Engineer: Which surface of the target does this binder cover?

Analyst: It covers one face of a helix, the neighbouring strands with the turn between them, and an adjacent histidine-bearing patch on a putative bacterial pterin-4-alpha-carbinolamine dehydratase. Every structure and outcome here is computed, not measured at the bench.

Engineer: The target sequence is: MSPLSFQELESELKQLNGWTIENGKLHRAYQFPSFVEAFGFMSSLALVSEALGHHPEWFNVYNRVTIDLTTHDAGGITSKDIEWARKANQLEQFP

The starting binder, an antibody Fv, is: VH: QVQLQQSGTELMRPGASVKISCKAFGYTFTRYDINWMKQRPGQGLDWIGYILPGSGEATNNRKFKGKATLTVDRSSSTAYMELSSLTSEDSAVYYCARPLTPTTPLGYWGQGTLVTVSA VL: DIVLTQSPTYLAVSLGQRATISCRASESFPDQYTQHIHWYQQKPGQPPKLLIYRASKLHSGIPARFSGSGSRTDFTLTINPVETDDVATYYCQQSFVNPFTFGSGTKLEIK

Analyst: HC and LC mark the binder's heavy and light chains, each numbered sequentially. In the starting model, LC I2, E27, F29, P30 and F96 gather around target F6 on the helix. Both CDR3 loops hold the target's N23–G24 turn, and HC D33 forms a salt bridge with target K25.

Engineer: What does HC T104E, in CDR-H3, do?

Analyst: It is predicted to weaken binding. The threonine has a backbone hydrogen bond with target N23, which glutamate could in principle keep. However, this candidate cannot be placed reliably on the target, so the cause is unclear.

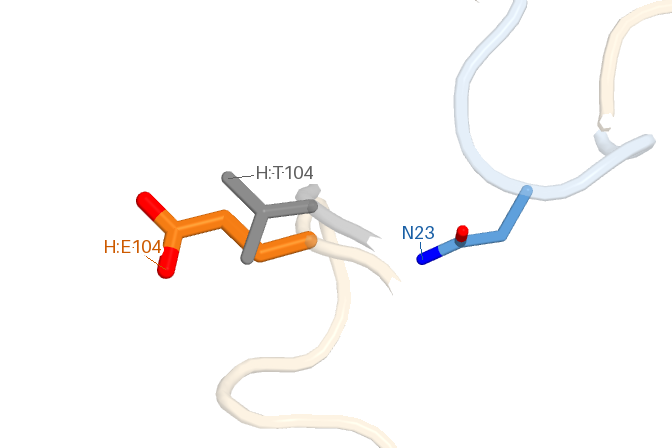
HC T104E beside target N23, with the old side chain in gray, the new one in orange and the target in blue. Each close-up shows one of several predicted models, with close polar atoms joined by dashes; some don't hold up in repeat predictions, and the text doesn't count them.

Engineer: How about LC N98R, in CDR-L3?

Analyst: Predicted affinity falls sharply. Asparagine hydrogen-bonds to the backbone of target G75, while the arginine candidate has no dependable pose. A long, charged side chain may not fit where a short amide meets that loop.

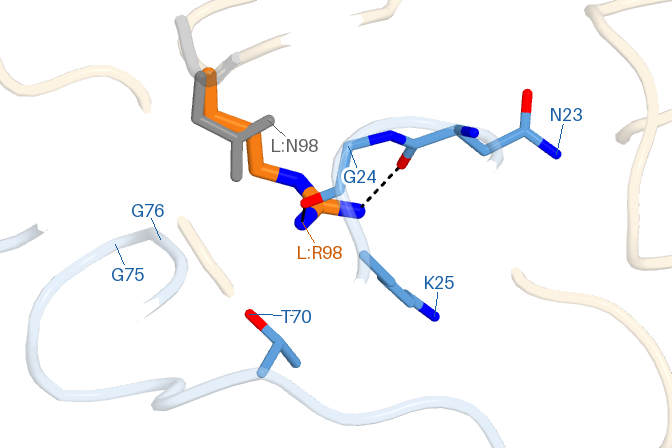
LC N98R near target N23, K25, T70 and G75.

Engineer: And LC P30S/F100L?

Analyst: That scores far below the start. LC P30 in CDR-L1 rests against target F6 and E10, and LC F100 in CDR-L3 covers target N23 and G24. Both replacements offer less packing surface, but their placement is uncertain and neither can be blamed individually.

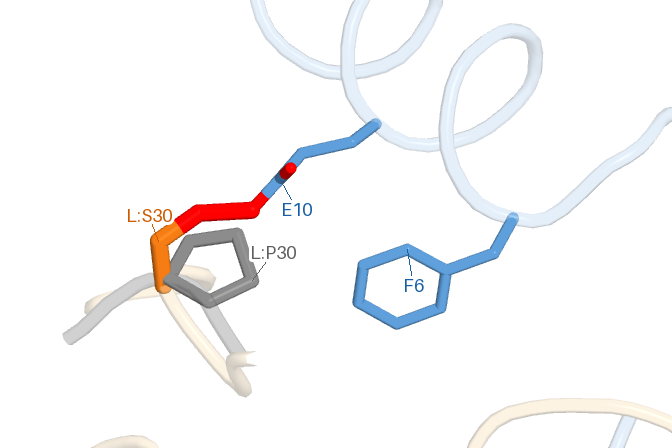
LC P30S with target F6 and E10.

Engineer: What about HC Y50K/T103N with LC F100I?

Analyst: It also ranks far lower, so the start remains the best design so far. HC Y50 in CDR-H2 lies against target K25, HC T103 against target E22 and H27, and LC F100 against the turn. No trustworthy pose emerges for the replacements. Putting lysine beside lysine could be costly, as could removing the aromatic rings.

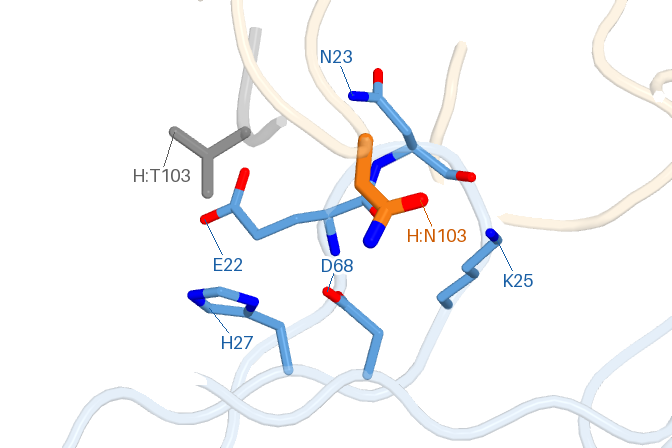
HC T103N, laid onto the earlier design's pose, near target E22, N23, K25 and H27.

Engineer: Suppose HC T104E comes with LC H36N, in CDR-L1?

Analyst: The pair is predicted to boost binding, and both mutations carry forward. HC E104 keeps the backbone bond with target N23. LC N36 keeps histidine's hydrogen bond to the backbone of target I21, though not its packing. LC E27 also loses its bond to target Q7, and LC F96 its contact with target L13. Since HC T104E alone ranks lower, LC H36N appears to help in this pairing, although the contacts do not show why.

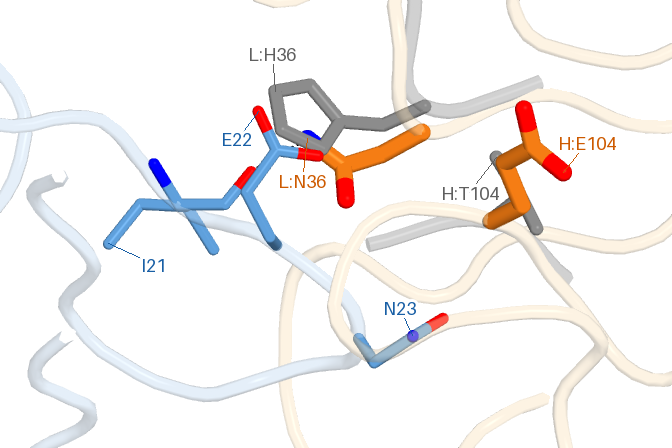
LC H36N and HC T104E with target I21, E22 and N23.

Engineer: What happens with LC V97M, in CDR-L3?

Analyst: Predicted affinity rises, making this the best design so far. Valine only grazes target F6 and L9, whereas methionine settles against F6, probably because its longer, flexible side chain can reach the ring. LC E27 regains its bond to target Q7, while LC P30 slips off target F6.

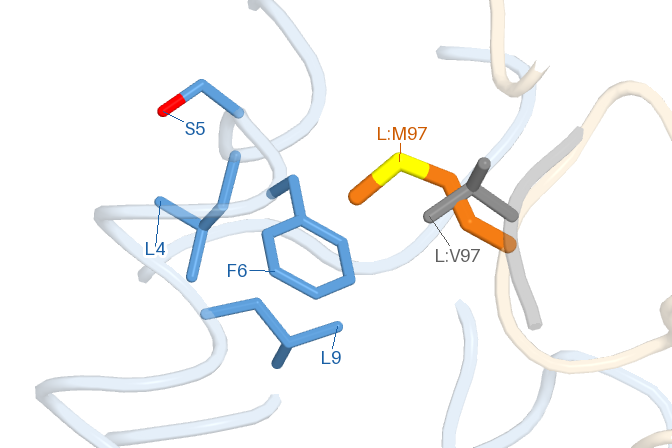
LC V97M beside target L4, S5, F6 and L9.

Engineer: And LC F29Y, in CDR-L1?

Analyst: It ranks lower and is dropped. Phenylalanine leans on target F6, but tyrosine makes no lasting contact, and framework residue LC I2 loses F6 too. The added hydroxyl may be hard to accommodate in this largely nonpolar cluster.

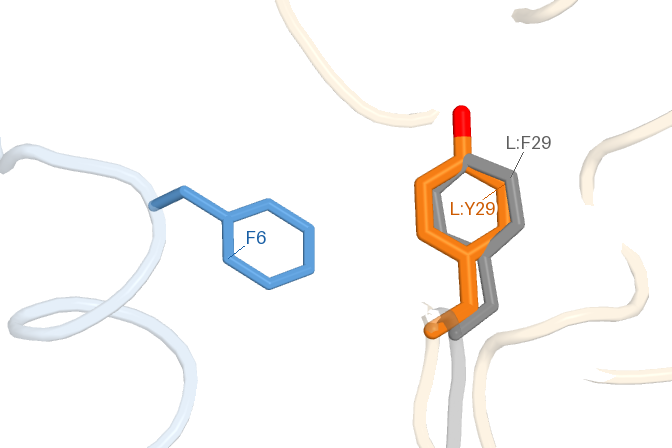
LC F29Y with target F6.

Engineer: How does HC T59G/P105Y with LC Y33F fare?

Analyst: It is predicted to diminish binding greatly. In CDR-H2, glycine gives up HC T59's hydrogen bond to target H72 and its packing on target G75. In CDR-L1, LC F33 loses tyrosine's contact with target L13. HC Y105 presses on target N23, which proline only brushes, but HC P102 and E104 lose their backbone bonds to it. New contacts elsewhere with target H72 and N23 apparently cannot compensate.

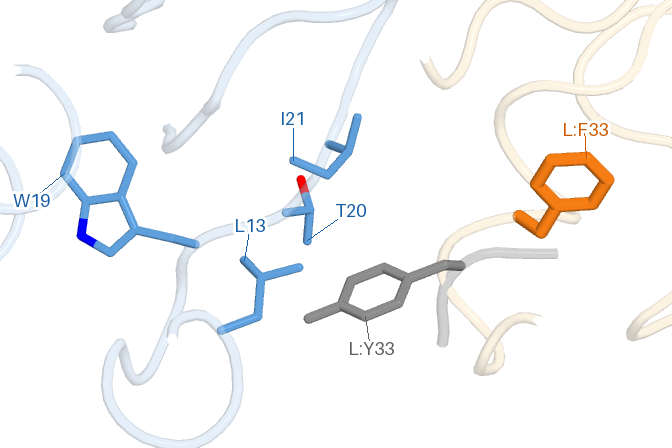
LC Y33F near target L13, W19, T20 and I21.

Engineer: What about HC D33E/E57S/T103K, which spans the heavy-chain CDRs?

Analyst: That scores far below the best design so far. It alters HC D33's salt bridge with target K25, HC E57's packing on target H72, and HC T103's fit against target E22 and H27. With no reliable pose for the candidate, the contacts cannot say which matters most.

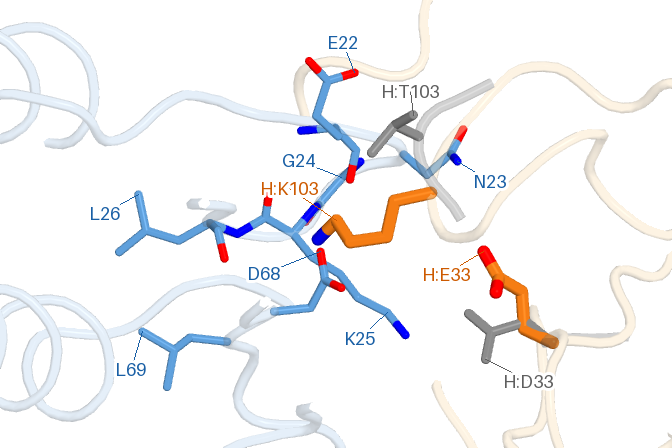
HC T103K and D33E, laid onto the earlier design's pose, near target E22, N23, K25 and D68.

Engineer: And HC T101H on its own?

Analyst: Predicted affinity falls steeply. This CDR-H3 threonine hardly reaches target N23, yet histidine leaves the binding pose unresolved. Perhaps the small side chain supports a loop shape that a ring disturbs.

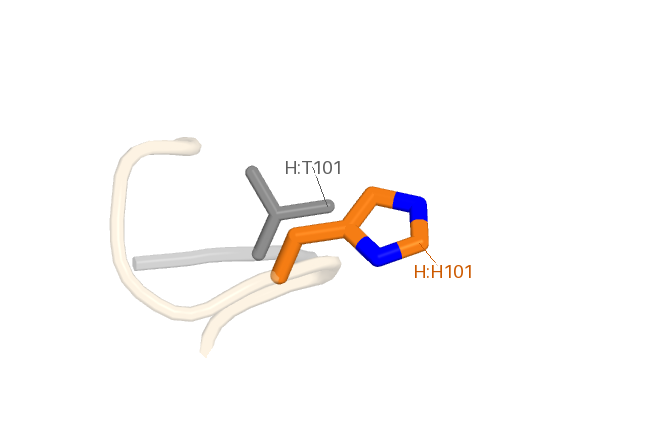
HC T101H, with no target residue close enough to be drawn.

Engineer: What does HC E104R/P105L do in the same loop?

Analyst: It ranks much lower. HC E104 has the backbone bond with target N23, which HC P105 lightly touches, and the new residues cannot be placed with confidence. Either the charge reversal or the loss of proline's rigidity might unsettle the loop.

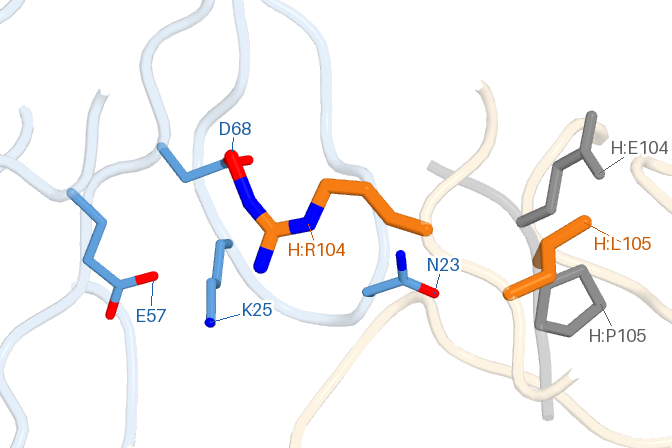
HC E104R/P105L with target N23, K25, E57 and D68.

Engineer: How about HC R31M/P105Q?

Analyst: It is predicted to weaken binding substantially. Methionine in CDR-H1 lies against target F59, as arginine does, and glutamine gains a hydrogen bond to target N23. HC T103 loses target E22, but these modest shifts do not explain so large a drop.

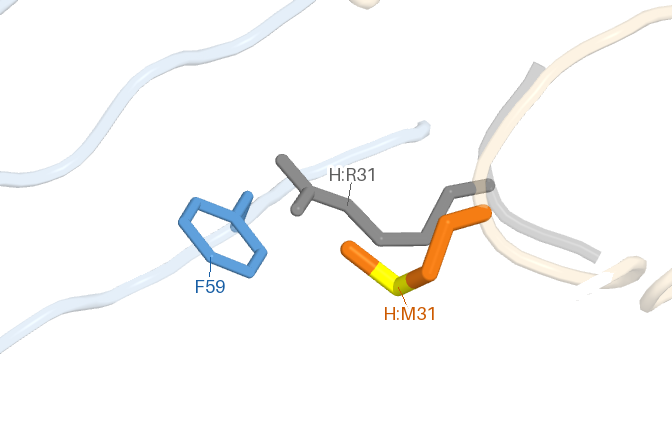
HC R31M beside target F59.

Engineer: What if LC P30S comes alone?

Analyst: It scores above the best design so far and is kept. Proline packs against target E10 and serine only skims it, so the contacts do not explain the gain. This casts suspicion on LC F100L in the earlier pair, though the comparison is imperfect because proline also touches target F6 in that starting background.

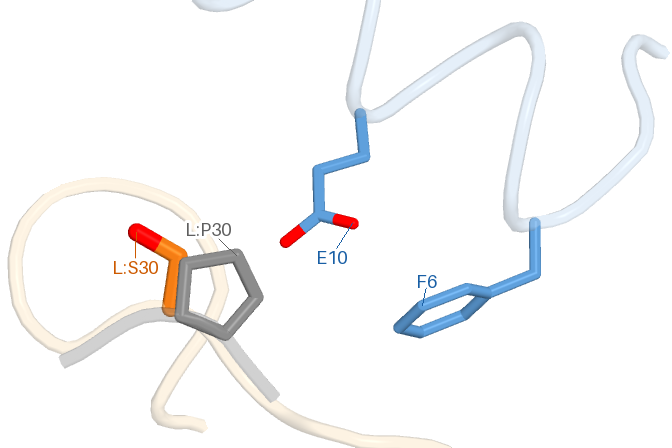
LC P30S beside target F6 and E10.

Engineer: And HC L52A, in CDR-H2?

Analyst: This candidate ranks lower and is set aside. Leucine rests against target E57, while alanine makes only glancing contact with target E57 and H72. A methyl group is probably too short to fill that space.

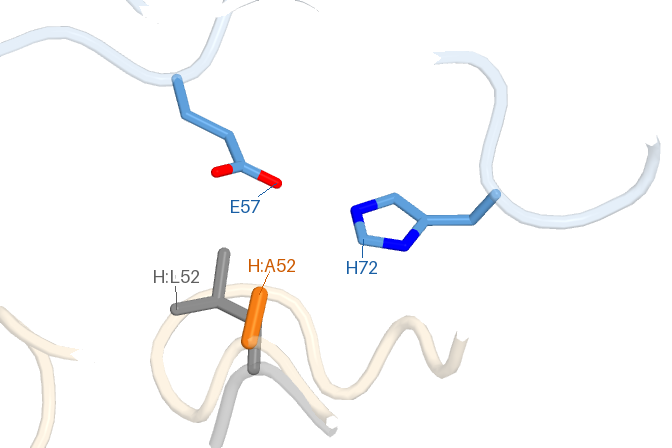
HC L52A with target E57 and H72.

Engineer: What about LC A55L, in CDR-L2?

Analyst: It is predicted to diminish binding, so alanine stays. Neither residue touches the target consistently. Elsewhere, HC Y50 and L52 gain contact with target H72, and LC Q35 hydrogen-bonds to target T20, which leaves the decline unexplained.

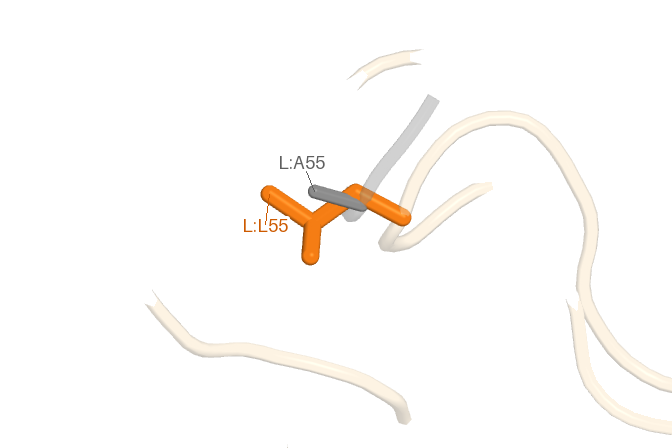
LC A55L, with no target residue near enough to be drawn.

Engineer: How does HC Y50E/P105K compare?

Analyst: It scores far below the best design so far. Glutamate trades tyrosine's packing on target K25 for a salt bridge, and lysine hydrogen-bonds to target N23. However, HC P102 loses its backbone bond to that asparagine, and HC T103 leaves target E22. The new polar contacts may come at the expense of CDR-H3's fit.

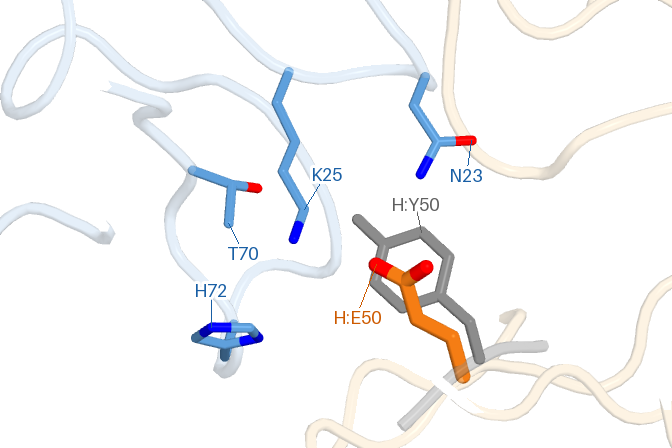
HC Y50E near target N23, K25, T70 and H72.

Engineer: And HC L52A with LC Y33N/A55L?

Analyst: The combination is predicted to strengthen binding, and all three are kept. LC Y33 lies against target L13 and K14, whereas asparagine hydrogen-bonds to target E10, its amide suiting the carboxylate. HC A52 again gives up the packing on target E57, and LC L55 has no stable contact. Each of those two ranks lower alone, so LC Y33N is the likeliest source of the gain, but no candidate isolates it and the mutations may interact.

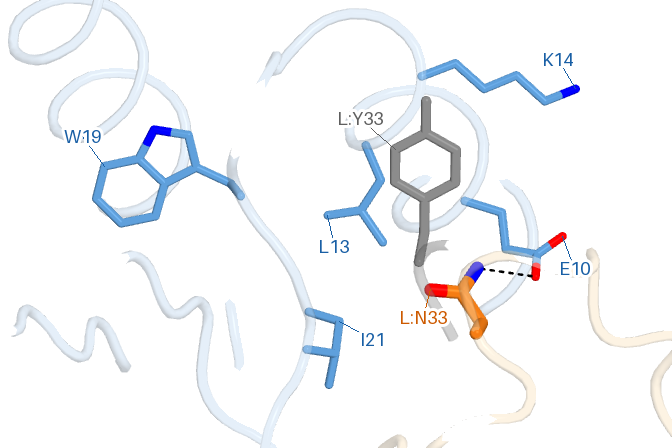
LC Y33N near target E10, L13, K14 and I21.

Engineer: Which design is best overall?

Analyst: That last candidate, which ranks far higher than the start and has a confidently predicted interface. It carries HC L52A/T104E and LC P30S/Y33N/H36N/A55L/V97M.

Its sequence is: VH: QVQLQQSGTELMRPGASVKISCKAFGYTFTRYDINWMKQRPGQGLDWIGYIAPGSGEATNNRKFKGKATLTVDRSSSTAYMELSSLTSEDSAVYYCARPLTPTEPLGYWGQGTLVTVSA VL: DIVLTQSPTYLAVSLGQRATISCRASESFSDQNTQNIHWYQQKPGQPPKLLIYRLSKLHSGIPARFSGSGSRTDFTLTINPVETDDVATYYCQQSFMNPFTFGSGTKLEIK

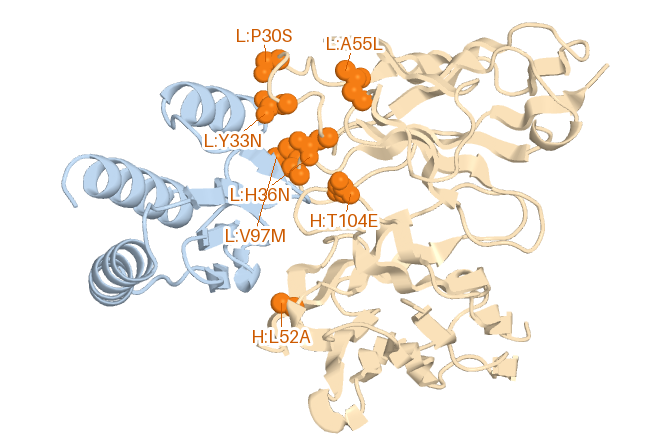
The whole final complex, with the target in pale blue, the binder in pale orange and side chains that differ from the start as orange spheres.

Engineer: So what does this target want from a binder?

Analyst: On the helix, the predictions favor nonpolar side chains around target F6, supplied by LC I2, F29, F96 and M97, with LC F96 also covering target L9, L13 and I21. Nearby they favor small polar residues: in the final model, LC S30 and N33 hydrogen-bond to target E10, and LC N36 joins LC Q35 in bonding to the backbone of target I21.

On the strands, they pair opposite charges, HC D33 with target K25 and LC R54 with target E22. The target's turn takes backbone bonds from HC P102, HC E104 and LC S95, plus an aromatic cover from LC F100. Short polar side chains at HC T59 and LC N98 hold target H72 and G75.

The predictions disfavor tyrosine at LC 29, arginine at LC 98 and histidine at HC 101. Every candidate replacing HC Y50, HC T103, HC P105 or LC F100 also ranks far lower, though always alongside other mutations. Overall, they favor preserving CDR-H3's fit around target N23 over adding contacts there.